# Designing a minibinder for a PRC-barrel protein

The target is a PRC-barrel domain-containing protein from Sphingomonadales.

Target sequence: MKTIIIALTALGLAAPAFAQAPAVDRNEAIYSADGTKIGKVDRVLTAGDGAVSAVRVIYRGKFITIPATTLSAGEKGVTTSLSNAELKKL

Starting binder: SNLSPREREMVETYLKLKAGGMESDAEEVLALLRKGKISRRKARRDVKIIERNLREVKRIMRAVVLSREAHDIIASSVRDADAAIRQIKRILA

Computed backbone of the complex, before any changes:
């Protein structure tokens, strides 16, 4: 998978927005693709290089981990592309 | 409070999961009602259970000193669960 590096920012002007995870903070709500609120972010998880790799979310009485690659900005807020069925399996 | 740090963390984790679970459950009932995929009787029953659990969360929050971080997340979930319940009740009215 080609992730556009900062050094390629000028070259990635057409791609950078959809290749980058949205800003996400603790206590922020995450939404499913259908607009349903999933739950609140408990922790923002980072990779060894400091990039956000996942968020831990409180969902249906447990912690689930949602990959940052599934997250985008949506109309209601930060949204995952995972389906409700996929979220229930996490 | 006389809780050890480990006991406080366990209570905070319990409250986060319970309140967040009730928020998720309320949002699911609301979504199902909007889609016509849950009966009004079932929705009323589920709301009563959610409300009972939220009262317990609120009671424990008043009895235990929580970290600001945990308090803010738990309180936010309670507030949003209550808001979802108000919307459910408007539909069921």
């Amino acid at each position: 998978m080609k992730t556009i590096i900062i050094a390629l920012t000028a070259l990635g002007l057409a791609a950078p927005a959809f290749a980058q995870a949205p800003a996400v903070d603790r206590n922020e709500a995450i939404y499913s693709a259908d607009g349903t609120k999933i739950g609140k972010v408990d922790r923002v998880l980072t990779a060894g290089d400091g990039a956000v790799s996942a968020v831990r979310v409180i969902y249906r009485g447990k912690f689930i981990t949602i990959p940052a690659t599934t997250l985008s900005a949506g109309e209601k807020g930060v949204t995952t592309s995972l389906s409700n069925a996929e979220l229930k399996k996490l | 409070s006389n809780l050890s740090p480990r006991e406080r963390e366990m209570v905070e984790t319990y409250l986060k999961l319970k309140a967040g679970g009730m928020e998720s459950d309320a949002e699911e009932v609301l979504a199902l009602l909007r889609k016509g995929k849950i009966s009004r009787r079932k929705a009323r029953r589920d709301v009563k259970i959610i409300e009972r659990n939220l009262r317990e969360v609120k009671r424990i929050m008043r009895a235990v000193v929580l970290s600001r971080e945990a308090h803010d997340i738990i309180a936010s979930s309670v507030r949003d669960a209550d808001a979802a319940i108000r919307q459910i009740k408007r539909i069921l009215a």

All structures and binding outcomes here are computer predictions, not measurements.

## The face of binder helix 1

Q: Binder E23 forms salt bridges with target K37 and K40. How would you characterise the effect of E23→Q?

A: Unfavourable: predicted binding suffers greatly. Q23 only grazes those lysines, and binder E27 also loses its bridge to K37. Glutamine is similar in size, so the missing charge is the likely cause. Only improvements are carried forward, so the starting design stays.

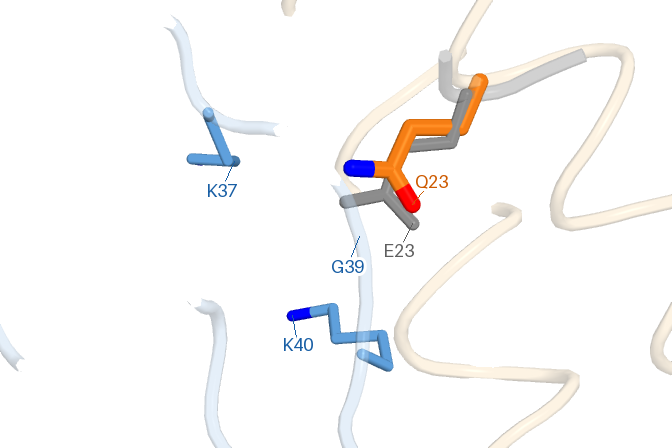
E23→Q, with the old side chain gray, the new one orange, and target K37, G39 and K40 blue. Throughout, dashed lines are the polar contacts of just the one model drawn; a bond that most other predictions lack is treated as absent in the text.

Q: Binder L17 rests against target G61, K62 and F63. Is the L17→H variant better, worse or the same?

A: Far worse, in the prediction, with no reliable placement on the target. Polar histidine probably suits this patch less well than hydrophobic leucine.

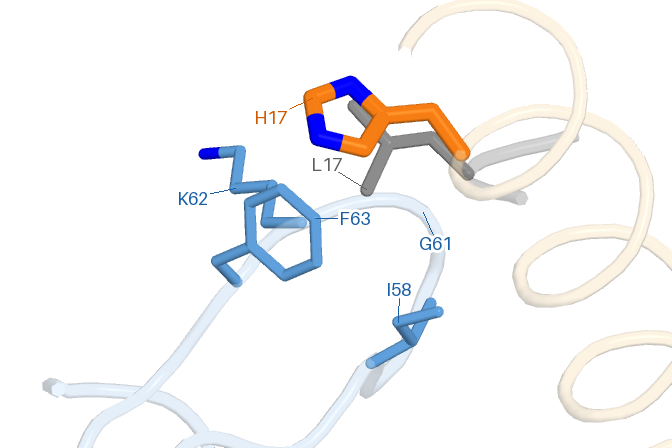
L17→H beside target I58, G61, K62 and F63.

Q: Binder T13, G20 and A31 brush target F63, I58 and T36, respectively. Do T13→W, G20→V and A31→T do anything to binding?

A: Not really: predicted binding is about the same, and none is kept. W13 meets target F63 and V20 meets I58, but binder S24 loses its hold on target R60. Gains and losses may cancel.

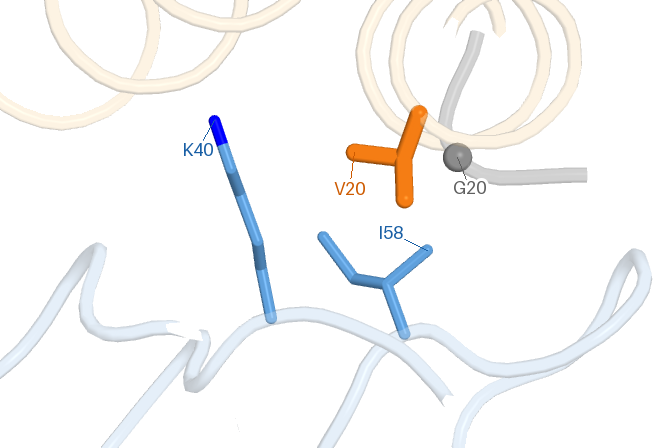
G20→V with target K40 and I58.

Q: Binder G21 lightly touches target I58, R60 and G61. What is the effect of G21→K?

A: Favourable: predicted binding improves, making this the best design so far. K21 lies against target G61 and binder S76 settles against target K40, although binder S24 loosens from R60. Lysine's long side chain may supply packing that glycine cannot, and may also steady the helix.

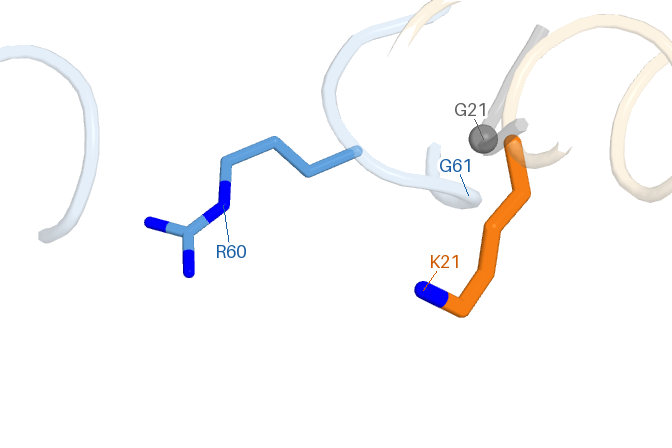
G21→K near target R60 and G61.

## Where helices 1 and 3 meet the target

Q: Binder L17 covers target G61, K62 and F63, while binder R68 has no lasting contact. Is L17→M with R68→E better, worse or the same as the best design so far?

A: Worse, as computed. M17 keeps the same partners, so the contacts do not explain the drop, and either mutation could be responsible.

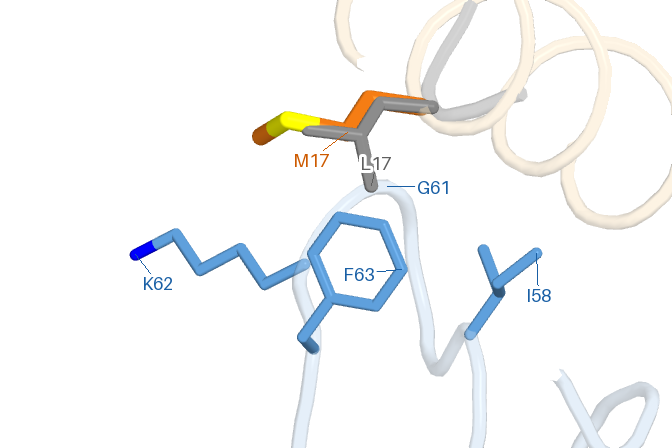
L17→M beside target I58, G61, K62 and F63.

Q: Binder L17 sits on that same patch, and S76, on helix 3, leans on target K40. Do L17→I and S76→Y change binding at all?

A: Yes, they are predicted to weaken it sharply. I17 retains leucine's partners and Y76 reaches target N27 as well as K40, but binder K16 now lies near the positive target R56. The new shapes may fit poorly, though their effects cannot be separated.

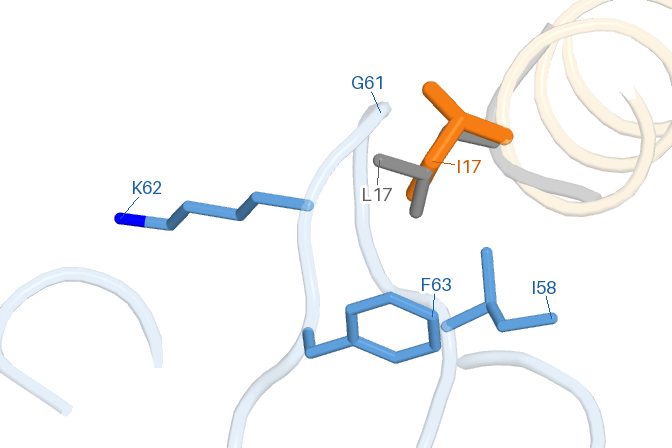
L17→I with target I58, G61, K62 and F63.

Q: Binder E27 pairs with target K37, while binder E69 touches target R26 near the acidic D42. How would you describe the effect of E27→R with E69→K?

A: Unfavourable: modelled binding suffers badly, and no convincing complex emerges. Both mutations put positive charge opposite positive target residues, so repulsion is plausible.

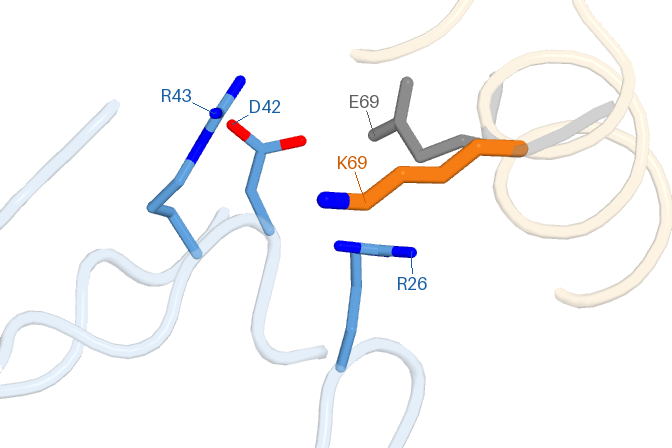
E69→K overlaid on the earlier design's pose, with target R26, D42 and R43.

Q: Binder E27 bridges to target K37, binder I73 contacts target R26 and N27, and binder S76 meets target K40. Do E27→D, I73→F and S76→V leave binding better, worse or the same?

A: Much worse, by prediction. D27 keeps the bridge, but F73 lies against target K40, D42 and I58 instead, and V76 scarcely reaches K40. Binder D80 loses its bridge to K37. The larger ring may disturb how the helices sit.

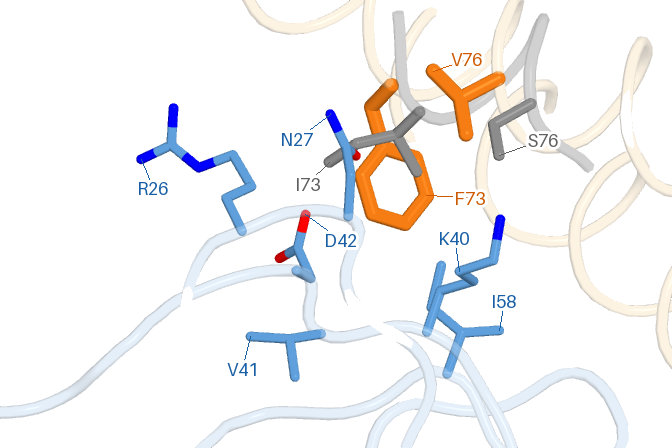
I73→F and S76→V among target R26, N27, K40, D42 and I58.

Q: Binder K16 forms a salt bridge with target D42, as binder E27 does with target K37. Do K16→V and E27→R make any difference?

A: Yes, predicted binding falls steeply, and the binder's position becomes uncertain. Removing one charge pair while turning the other repulsive is the likely reason.

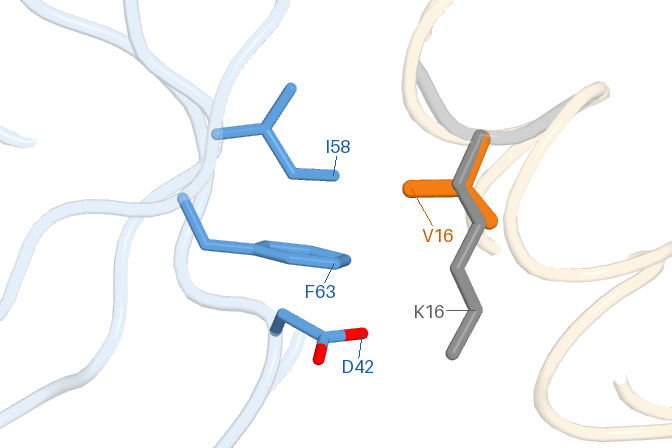
K16→V superimposed on the earlier design's pose, with target D42, I58 and F63.

## Around the target's R26

Q: Binder L17 touches target G61, K62 and F63, binder K21 also touches G61, and binder E69 lies against target R26. What effect do L17→K, K21→T and E69→R have?

A: A very unfavourable one: computed binding suffers, with no dependable arrangement to inspect. A charge on leucine's patch and an arginine facing R26 could each be costly.

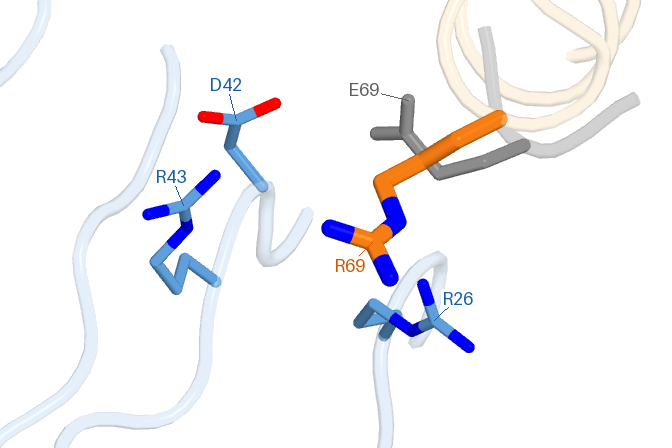
E69→R near target R26, D42 and R43.

Q: Binder E69 touches target R26 but sits close to the like-charged D42, while binder I74 makes no steady contact. Is E69→D with I74→V better, worse or the same?

A: Better, in the prediction, and both join K21 in the best design so far. D69 forms a salt bridge with target R26 and no longer crowds D42, while binder K16 gains contact with target I58. The shorter acid probably places its charge better, though V74 may contribute.

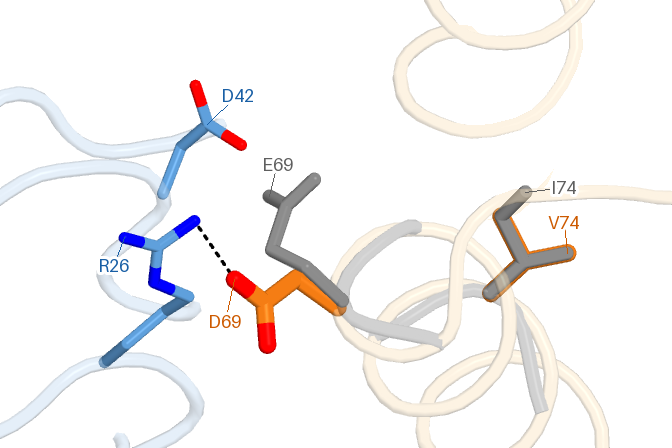
E69→D and I74→V with target R26 and D42.

Q: Binder E23 pairs with target K37 and K40, binder E27 with K37, and binder D69 with target R26. Do E23→Q, E27→P and D69→V affect binding?

A: Yes, they greatly weaken it in the prediction, and no clear binding mode remains. Each removes an acid from a basic partner, a likely cost, and proline may also distort helix 1.

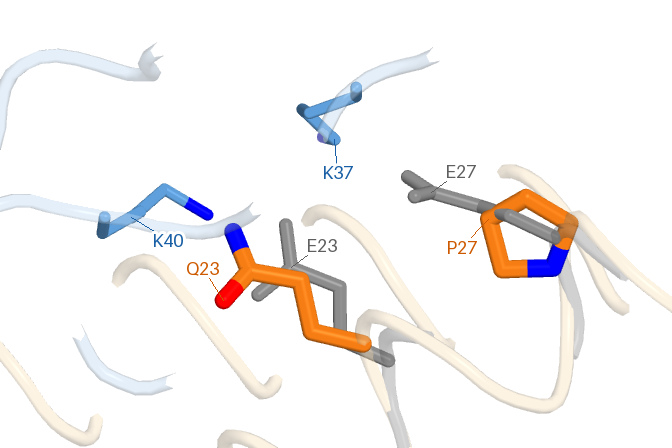
E23→Q and E27→P laid over the earlier design's pose, with target K37 and K40.

## Around the target's K37 and K40

Q: Binder E23 and D80 both bridge to target K37 and K40, and binder S77 skims K40. How would you characterise E23→W, S77→Q and D80→W together?

A: Unfavourable: expected binding suffers heavily, and the binder cannot be placed with confidence. Bulky, uncharged tryptophans presumably cannot replace the acids around these lysines.

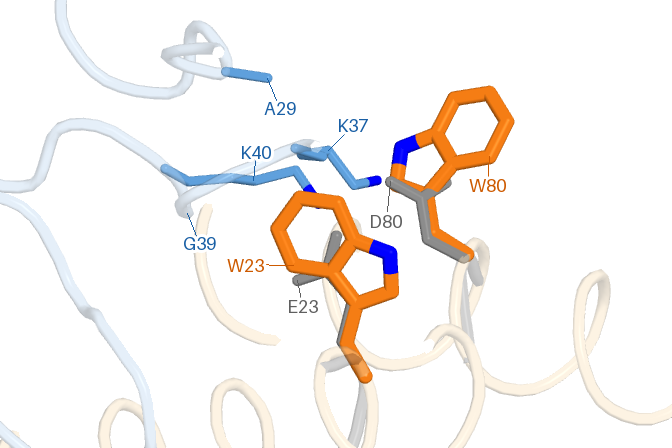
E23→W and D80→W on the earlier design's pose, with target A29, K37, G39 and K40.

Q: Binder K16 pairs with target D42 and touches I58, binder I73 rests on target R26 and N27, and binder D80 bridges to target K37 and K40. Is a variant with K16→E, I73→T and D80→L better, worse or the same?

A: Far worse, as modelled, with no trustworthy structure of the complex. E16 would likely repel target D42, T73 offers less hydrophobic surface, and L80 cannot form salt bridges.

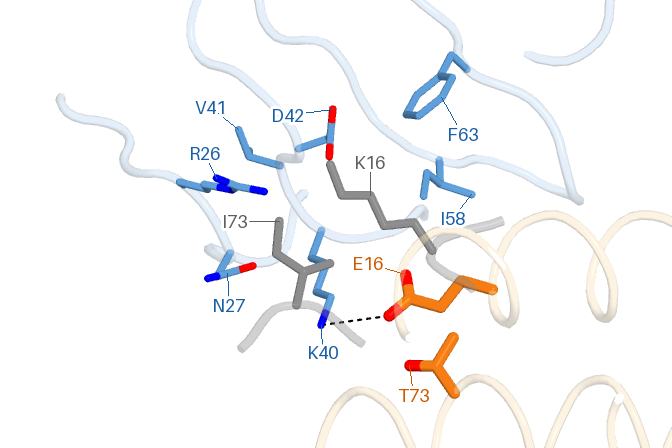
K16→E and I73→T among target R26, N27, D42, I58 and F63.

Q: Binder S77 makes only glancing contact with target K40. Does S77→Y do anything at all?

A: Yes, it weakens predicted binding severely. Y77 packs against target K40 and I58 and hydrogen-bonds to their backbones. However, binder E23 loses its bridge to K40, and binder K16 and L17 lose packing against target D42 and G61, respectively. Tyrosine seems to make its contacts by displacing helix 1.

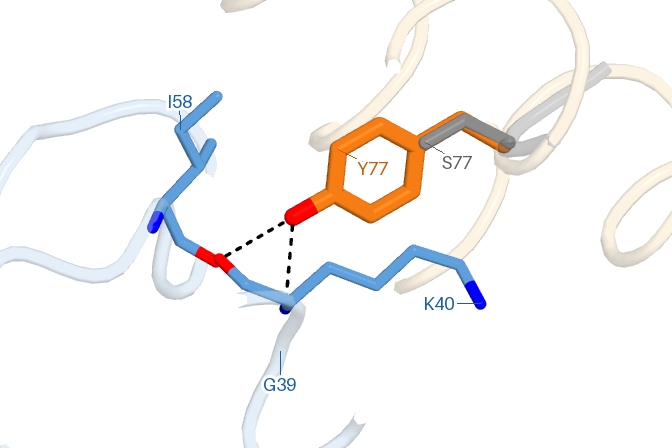
S77→Y beside target G39, K40 and I58.

## From the target's R60 across to R26

Q: Binder S24 just reaches target R60, binder D72 grazes target N27, and binder A75 has no stable contact. What is the effect of S24→F, D72→E and A75→V?

A: Favourable: predicted binding improves, and all three enter the best design so far. F24 lies against target I38, Y59 and R60, and the backbone of binder S76 gains a hydrogen bond to target K40, although binder E28 loses its bridge to R60. E72 hardly touches the target and V75 has no steady contact, so the aromatic packing is the likeliest cause, though it is not tested alone.

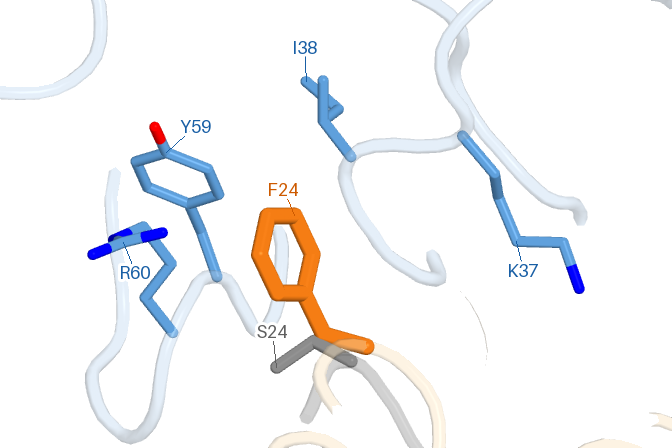
S24→F with target K37, I38, Y59 and R60.

Q: Binder E27 and D69 form salt bridges with target K37 and R26, respectively. Is E27→V with D69→S better, worse or the same?

A: Worse, by prediction. V27 loses steady contact, S69 touches target R26 without a bridge, and binder F24 slips off target I38. The lost charge pairing probably accounts for the decline.

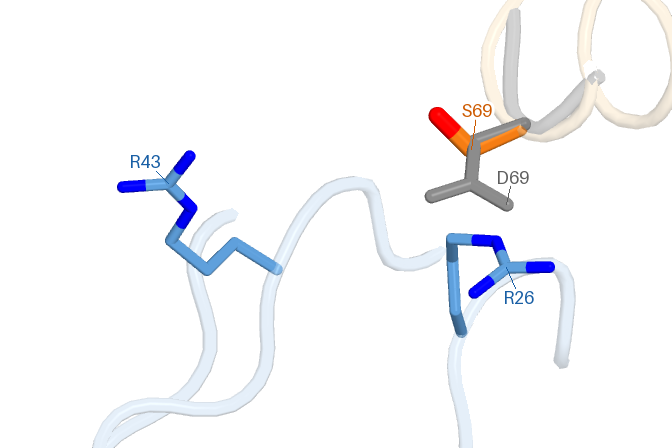
D69→S near target R26 and R43.

Q: Binder G20 brushes target I58, binder E23 bridges to target K37 and K40, and binder E72 skims target R26 and N27. Do G20→I, E23→Q and E72→H alter binding?

A: Yes, computed binding is far weaker, and the binder finds no well-defined position. E23→Q is damaging by itself in the starting design, so it may be enough to explain this.

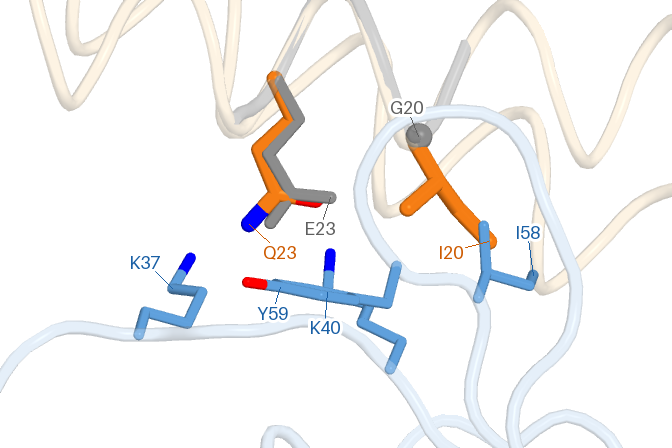
E23→Q and G20→I overlaid on the earlier design's pose, with target K37, K40, I58 and Y59.

## The whole interface

The best design overall carries G21→K, S24→F, E69→D, D72→E, I74→V and A75→V. It is predicted to bind far better than the start, with a confidently modelled interface.

Final binder: SNLSPREREMVETYLKLKAGKMEFDAEEVLALLRKGKISRRKARRDVKIIERNLREVKRIMRAVVLSRDAHEIVVSSVRDADAAIRQIKRILA

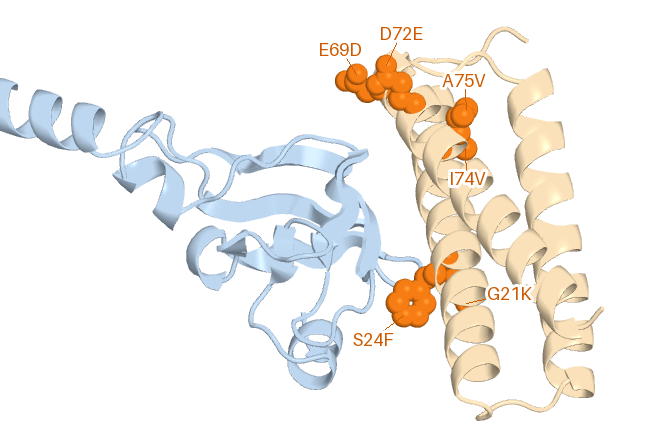
The final complex, with the target pale blue, the binder pale orange, and side chains that differ from the start as orange spheres.

The predictions favour a binder that matches the target's charges. Acids at binder positions 23, 27 and 80 gather around target K37 and K40, with the clearest evidence for E23. A short acid at 69 suits target R26, and a lysine at 16 pairs with target D42.

They also favour well-fitted packing: binder L17 on target G61, K62 and F63, binder K21 on G61, binder F24 on target I38, Y59 and R60, and binder I73 on target R26 and N27. Beside target K40, the best design keeps small serines at 76 and 77. Many of these preferences come from combined mutations and remain tentative.

The predictions argue against neutralising or reversing the paired charges, putting a polar or charged residue at 17, or crowding target K40 with large rings, whose new contacts can come at the expense of existing ones.